Q: What is the target, and what is its site like?

A: It is a PEBP family protein from Desulfatibacillum. The site consists mostly of loops rich in leucine, proline and aromatic residues, along with a short stretch of strand and two lysines on a helix.

Q: Here is the target sequence: MNPNGILELTVASSAFEDLETIPFEHTQFGANRSVPLAWEGAPEGVKSYAVVANDPDAPSPRLRLFNFTHWVVFDIPPDMASLEPGLPVKPLLEKGIKQGKNGYGKNGYAGPKPPFGEHRYIFTVYALDAMLGLDPAKTGKKALIKAMRGRILAQGKITGLYKKG

The starting binder is a 116-residue nanobody: QVQLQESGGGLVQAGGSLRLSCAASGNVDSNFPLGWYRQAPGKEREFVAGIRDDDTNYADSVKGRFTISRDNAKNTVYLQMNSLKPEDTAVYYCAAFNVITDILYWGQGTQVTVSS

A model of the two together, with the target as the first chain:
Amino acid sequence: MNPNGILELTVASSAFEDLETIPFEHTQFGANRSVPLAWEGAPEGVKSYAVVANDPDAPSPRLRLFNFTHWVVFDIPPDMASLEPGLPVKPLLEKGIKQGKNGYGKNGYAGPKPPFGEHRYIFTVYALDAMLGLDPAKTGKKALIKAMRGRILAQGKITGLYKKG
Amino acid sequence: QVQLQESGGGLVQAGGSLRLSCAASGNVDSNFPLGWYRQAPGKEREFVAGIRDDDTNYADSVKGRFTISRDNAKNTVYLQMNSLKPEDTAVYYCAAFNVITDILYWGQGTQVTVSS
Repeated sequence: MNPNGILELTVASSAFEDLETIPFEHTQFGANRSVPLAWEGAPEGVKSYAVVANDPDAPSPRLRLFNFTHWVVFDIPPDMASLEPGLPVKPLLEKGIKQGKNGYGKNGYAGPKPPFGEHRYIFTVYALDAMLGLDPAKTGKKALIKAMRGRILAQGKITGLYKKG
Repeated sequence: QVQLQESGGGLVQAGGSLRLSCAASGNVDSNFPLGWYRQAPGKEREFVAGIRDDDTNYADSVKGRFTISRDNAKNTVYLQMNSLKPEDTAVYYCAAFNVITDILYWGQGTQVTVSS
């Protein structure tokens, strides 16, 4: 959905600047630790946040055969404005936060592992007017996007880059 | 191991239609990205369409004219090409990508020629 009136969140990471390289420890080549994210500018009425990390350059920017989902997070409480690094790969985290299936079918963060070229890793944070309450074992990016339609109050993104080597 | 075999290429008049098939053998499931690329004489190979599960992606030059689809029971991916133009003339290659091993597989290609 493309409604007028979706406000902007400012999204940042303490691990990398927008359009800069994601550190090795946050990649599958290193420790595969989830990136820290922080956001500002949430409007009134937010009931939850969601995060989707997506790589549109798979398997390479020239090939772009498919979009790869690196992370699906939802039901983040409205009083939170950040995610700490190094979240475990499991469907249910503390405070009711849920992780859906990534492009490997795992419930959690899969860091950059570009096979060819330099890829963009786009982390989008959505401020929502409801808790979604979806079953994380049955929720990938597609199901999350469908559930968010008509519920997005604000969104913003930060993009990191990674090239093997 | 994955092996890909394209078929269905040929000569067709501009405005016509053609359906390409790519039979995939080996350890392939519906979550395995598959797609079509093409290479015209003297040009680099370019992306045409991709499919993973039921998510599809298209190059801008073919949107609205080409449709990618997949028959999981037959491990076959299809490219329905409508409203063909002479600039669609190329060898069309099927590709598959293993997201676990990062191995990219190519078929041998099938010639599509669109006459004006």

How do they fit together?

A: All structures and binding outcomes here are computed predictions, not measurements. Numbering runs sequentially along each chain, without an antibody scheme.

From the binder's framework, Y37, F47 and W106 cover target L63, R64 and L65, with Y37 hydrogen bonding to the L63 backbone. In CDR1, P33 rests on target L65 and F66. In CDR2, R52 meets target F68 and G103, D54 pairs with target K142, and N57 hydrogen bonds to the backbone of target R64. In CDR3, F97, V99, I100 and D102 spread over target P59, F66, F68, Y104 and P115.

Q: What does D55Y do in CDR2?

A: It brings a large predicted loss, so the starting design remains the incumbent, the best so far. D55 only grazes target K142. The tyrosine lies against that lysine, but binder V99 loses contact with target Y104. Removing a negative charge near lysines may also cost something.

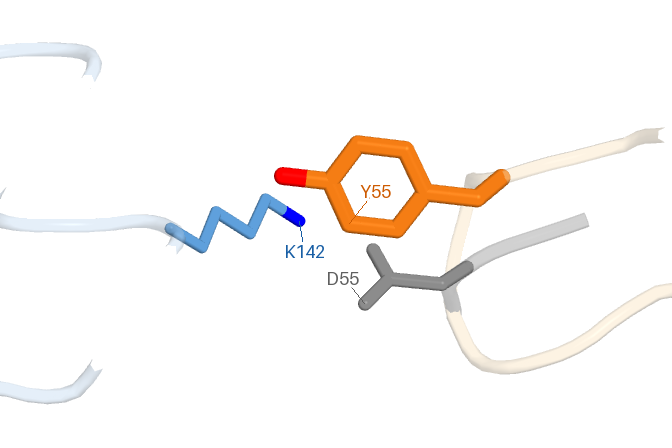
D55Y beside target K142, with the old side chain in gray, the new one in orange and the target in blue. The close-ups each come from a single predicted structure, whose polar contacts are dashed; a bond that most other predictions lack is treated as absent in the text.

Q: How does D54S/V99P fare?

A: This candidate is a predicted loss. Serine gives up the salt bridge to target K142, and proline keeps none of valine's contacts with target F66, F68 and Y104. Binder L104 picks up target L63, but binder R52 and I100 let go of target G103 and Y104, respectively. Either substitution could be responsible.

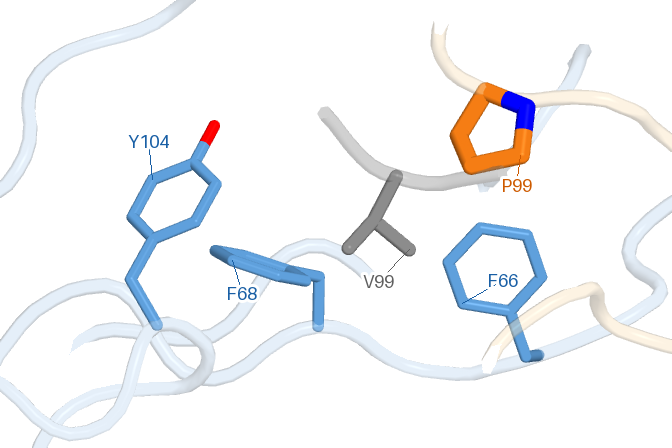
V99P with target F66, F68 and Y104.

Q: What about L34M/G35Q in CDR1?

A: The predicted loss is large. Both original residues just brush target L65, and the candidate cannot be placed reliably, so its contacts are unknown. Glutamine may need room that glycine does not, though its effect cannot be separated from the methionine's.

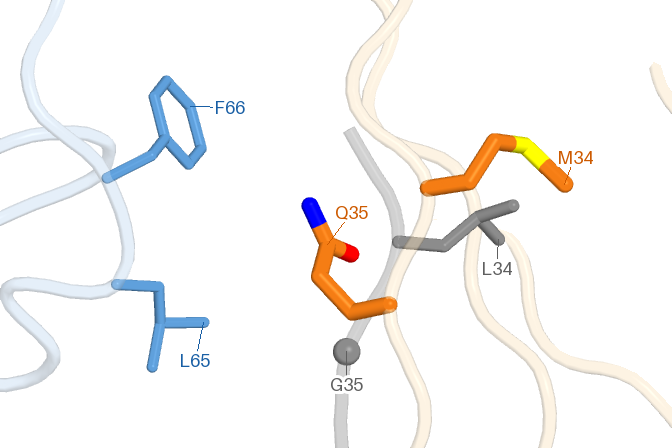
L34M/G35Q near target L65 and F66.

Q: And R52F in CDR2?

A: That gives a predicted gain and becomes the incumbent. Arginine lies against target F68 and hydrogen bonds to the backbone of target G103, whereas phenylalanine touches both F66 and F68. The hydrogen bond goes, as does the salt bridge from binder D54 to target K142. Fitting a ring against two target rings seems to outweigh both.

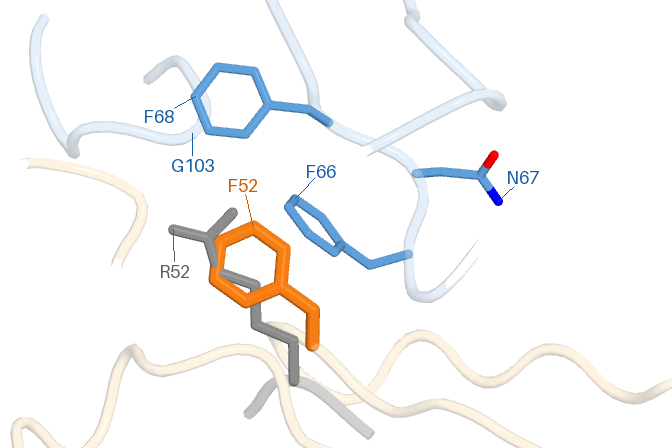
R52F with target F66, N67, F68 and G103.

Q: What happens with F97G in CDR3?

A: A large predicted loss follows. F97 reaches target P59, F66 and P115, and with glycine there the binder has no dependable placement. Aromatic rings sit well against prolines and other aromatics, so deleting this one probably removes a hydrophobic anchor.

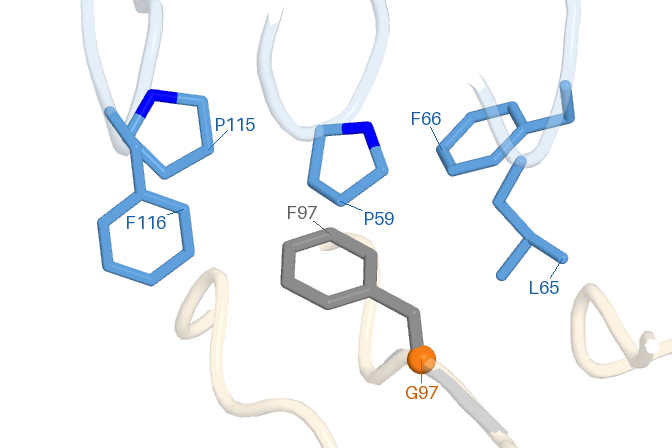
F97G overlaid on the incumbent's pose, with target P59, L65, F66, P115 and F116.

Q: How does D53T/D54L compare with the incumbent?

A: It comes out as a predicted loss. Both aspartates lie at the fringe of target K142. T53 has no consistent partner, while L54 hydrogen bonds to the lysine through its own backbone. Farther away, binder V99 loses target F68 and Y104, and binder I100 also loses Y104. That weaker CDR3 packing may explain the result.

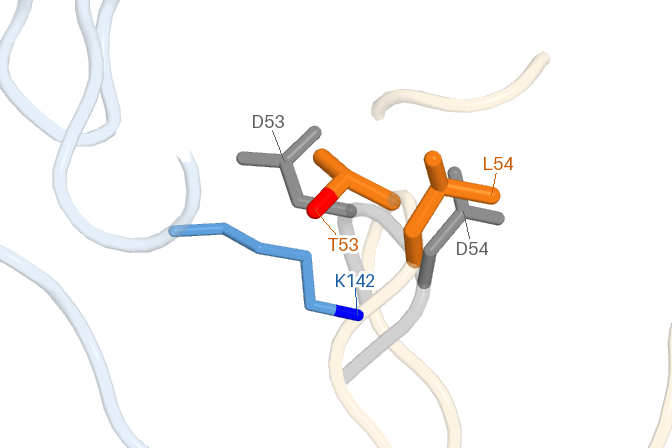
D53T/D54L beside target K142.

Q: What comes of D53R/D55E?

A: The pair yields a predicted gain and joins R52F in the incumbent. Where D53 only skims target K142, R53 hydrogen bonds to the backbone of target G103. D55 has a salt bridge to target K141 by this stage, which E55 keeps, and the backbone of binder D54 gains a hydrogen bond to target K142. Arginine's reach plausibly helps, but neither substitution is tested alone.

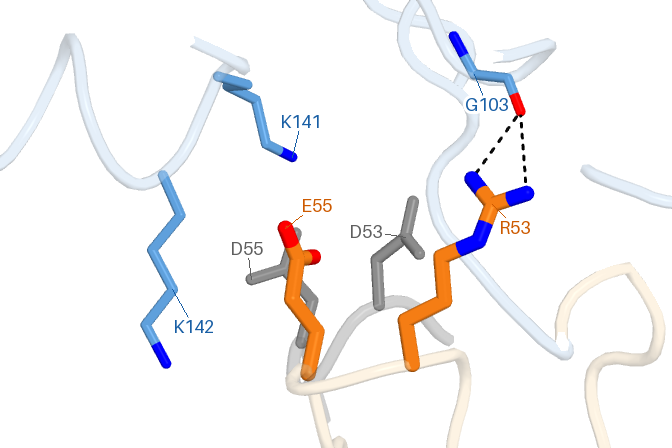
D53R/D55E with target G103, K141 and K142.

Q: What is the effect of I100M?

A: The prediction is essentially unchanged, so I100 stays. Both side chains lean on target Y104, suggesting that this ring accepts either a branched or a flexible hydrophobic partner.

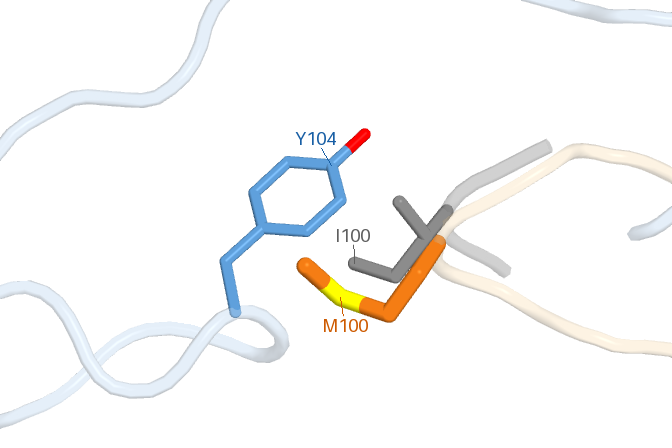
I100M beside target Y104.

Q: And P33A in CDR1?

A: It is a predicted gain, and A33 is carried forward. Alanine touches target L65 and F66 just as proline does, so the contacts do not explain the difference. A smaller residue or a less constrained backbone might let the loop settle more comfortably.

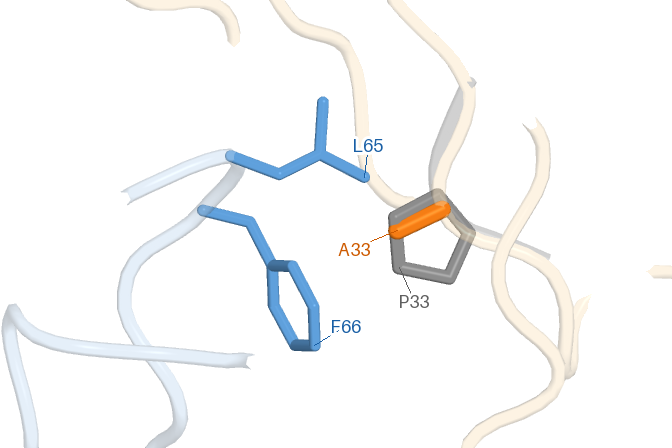
P33A with target L65 and F66.

Q: How does F97N/I100Y turn out?

A: The candidate suffers a large predicted loss. In the incumbent, F97 contacts target P59, F66 and P115, and I100 contacts target Y104; afterward, no trustworthy arrangement emerges. A small polar amide is probably a poor replacement for the ring, consistent with F97G, although the tyrosine may contribute.

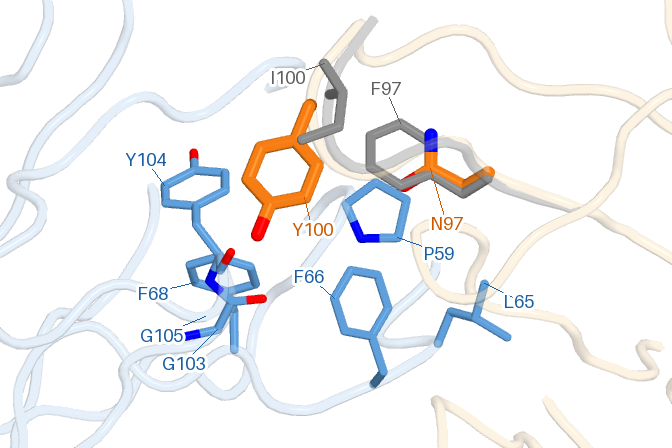
F97N/I100Y overlaid on the incumbent's pose, with target P59, L65, F66, F68, G103, Y104 and G105.

Q: What about D54Y/D102Y?

A: Here too the predicted loss is large. Y102 keeps the contact with target P115, adds packing against target K113 and hydrogen bonds to that lysine's backbone. Y54 loses the backbone hydrogen bond to target K142 and hardly reaches it. Removing two negative charges near lysines may be the cost, but the contacts alone do not account for its size. Added contacts need not make a better design.

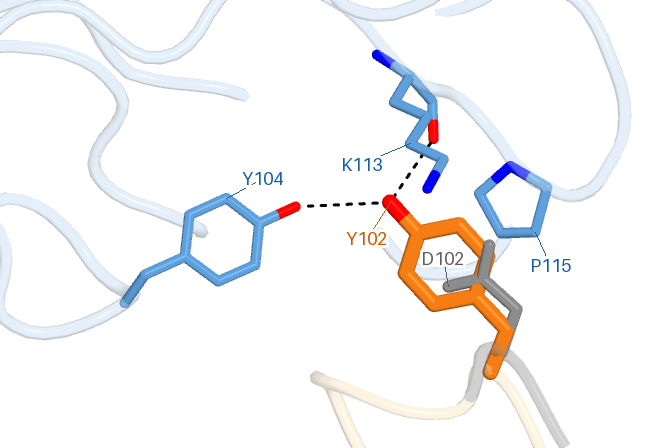
D102Y with target Y104, K113 and P115.

Q: Where does G50N/F52M land?

A: It shows a large predicted loss. G50 lightly touches target L65 and F52 sits against target F66 and F68, but the candidate's placement is too uncertain to describe. Asparagine may crowd the space glycine leaves, methionine may fit the target rings less well, or both.

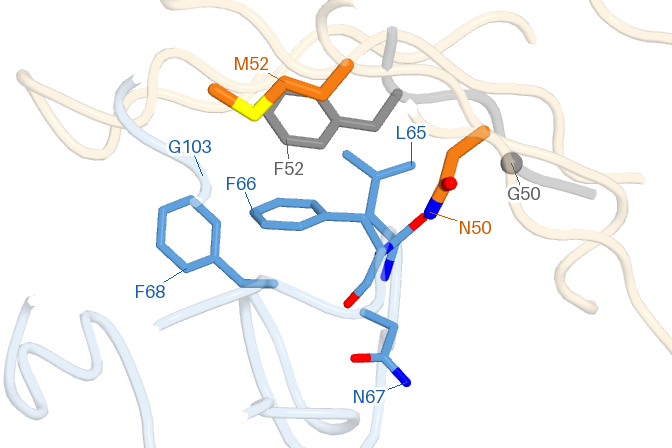
G50N/F52M with target L65, F66, N67, F68 and G103.

Q: What does V28I do in CDR1?

A: There is no clear predicted gain or loss, and the incumbent stands. Neither residue holds a contact with the target. A salt bridge appears between binder D54 and target K142, without evident benefit.

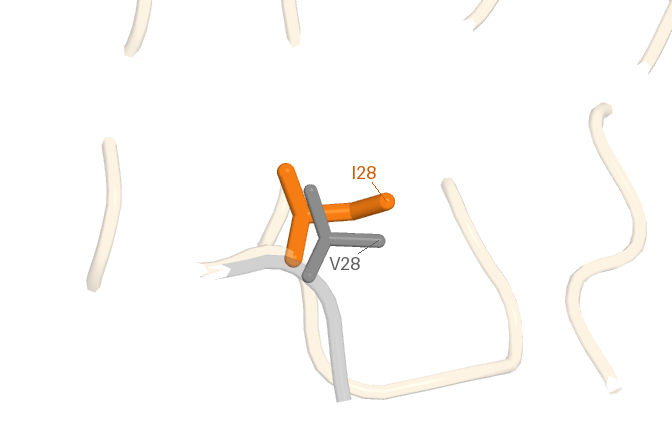
V28I, with no target residue near enough to draw.

Q: How does D54L/F97R do?

A: The result is a large predicted loss. The incumbent's D54 hydrogen bonds through its backbone to target K142, and F97 nestles among target P59, F66 and P115; the candidate finds no reliable position. A charged arginine likely suits that nonpolar patch poorly, though D54L, also part of an earlier loss, may share the blame.

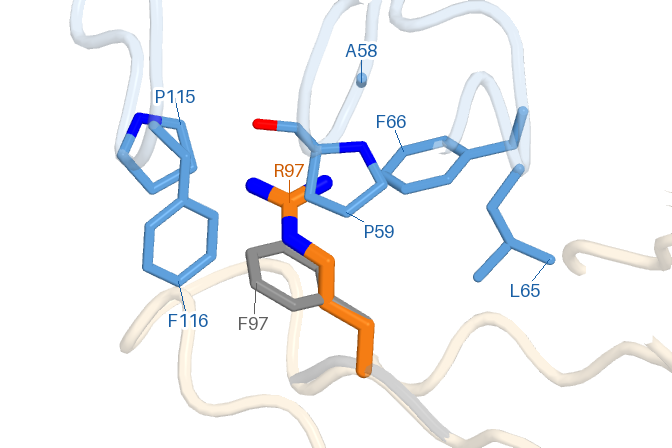
F97R overlaid on the incumbent's pose, with target A58, P59, L65, F66, P115 and F116.

Q: And F32Y in CDR1?

A: The candidate is about level with the incumbent in the predictions, so F32 remains. Neither ring engages the target consistently, which may be why the hydroxyl matters little. Binder D54 again gains a salt bridge to target K142.

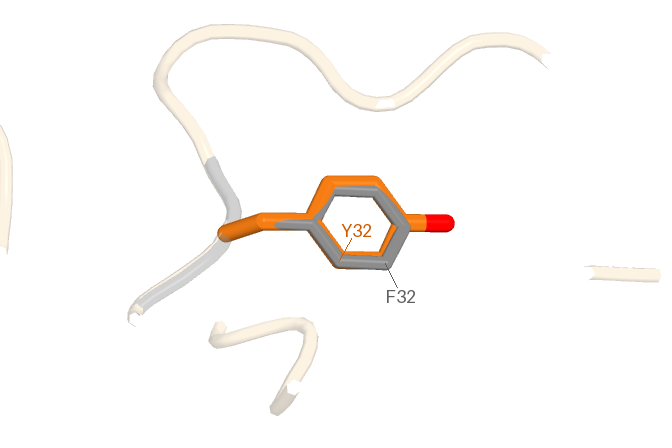
F32Y, with no target residue within drawing range.

Q: What happens with F52Y?

A: Predicted binding holds roughly steady, and F52 is kept. Tyrosine preserves the contacts with target F66 and F68 and adds a hydrogen bond to the backbone of target G103. The ring the two residues share seems to matter more than that bond.

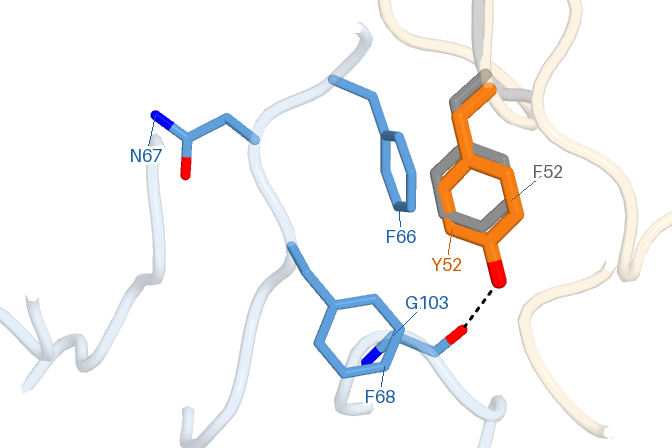
F52Y with target F66, N67, F68 and G103.

Q: Which design is best overall?

A: The one carrying P33A/R52F/D53R/D55E, a large predicted gain over the start, with a confidently modelled interface. Its sequence is: QVQLQESGGGLVQAGGSLRLSCAASGNVDSNFALGWYRQAPGKEREFVAGIFRDETNYADSVKGRFTISRDNAKNTVYLQMNSLKPEDTAVYYCAAFNVITDILYWGQGTQVTVSS

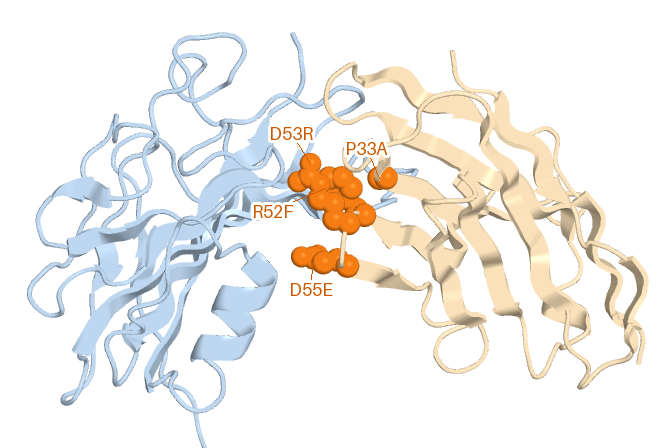
The final complex, with the target in pale blue, the binder in pale orange and the side chains that differ from the start as orange spheres.

Q: What does this target want from a binder?

A: The predictions favor aromatic rings against its hydrophobic patch: phenylalanine at binder position 97, facing target P59, F66 and P115, and phenylalanine or tyrosine at 52, facing target F66 and F68. Around these, they favor alanine over proline at 33 and accept isoleucine or methionine at 100, beside target Y104. Binder V99 adds nonpolar contact, while Y37, F47 and W106 cover target L63 and L65, though those three are never varied.

At the polar edge, they favor binder R53 and E55 together, reaching target G103 and K141, with D54 retained beside target K142. Every candidate replacing D54 is a predicted loss, although each carries a second substitution.

The predictions argue against glycine at binder position 97 and, less certainly because the substitutions come in pairs, against polar or charged residues there, proline at 99 and larger side chains at G35 and G50.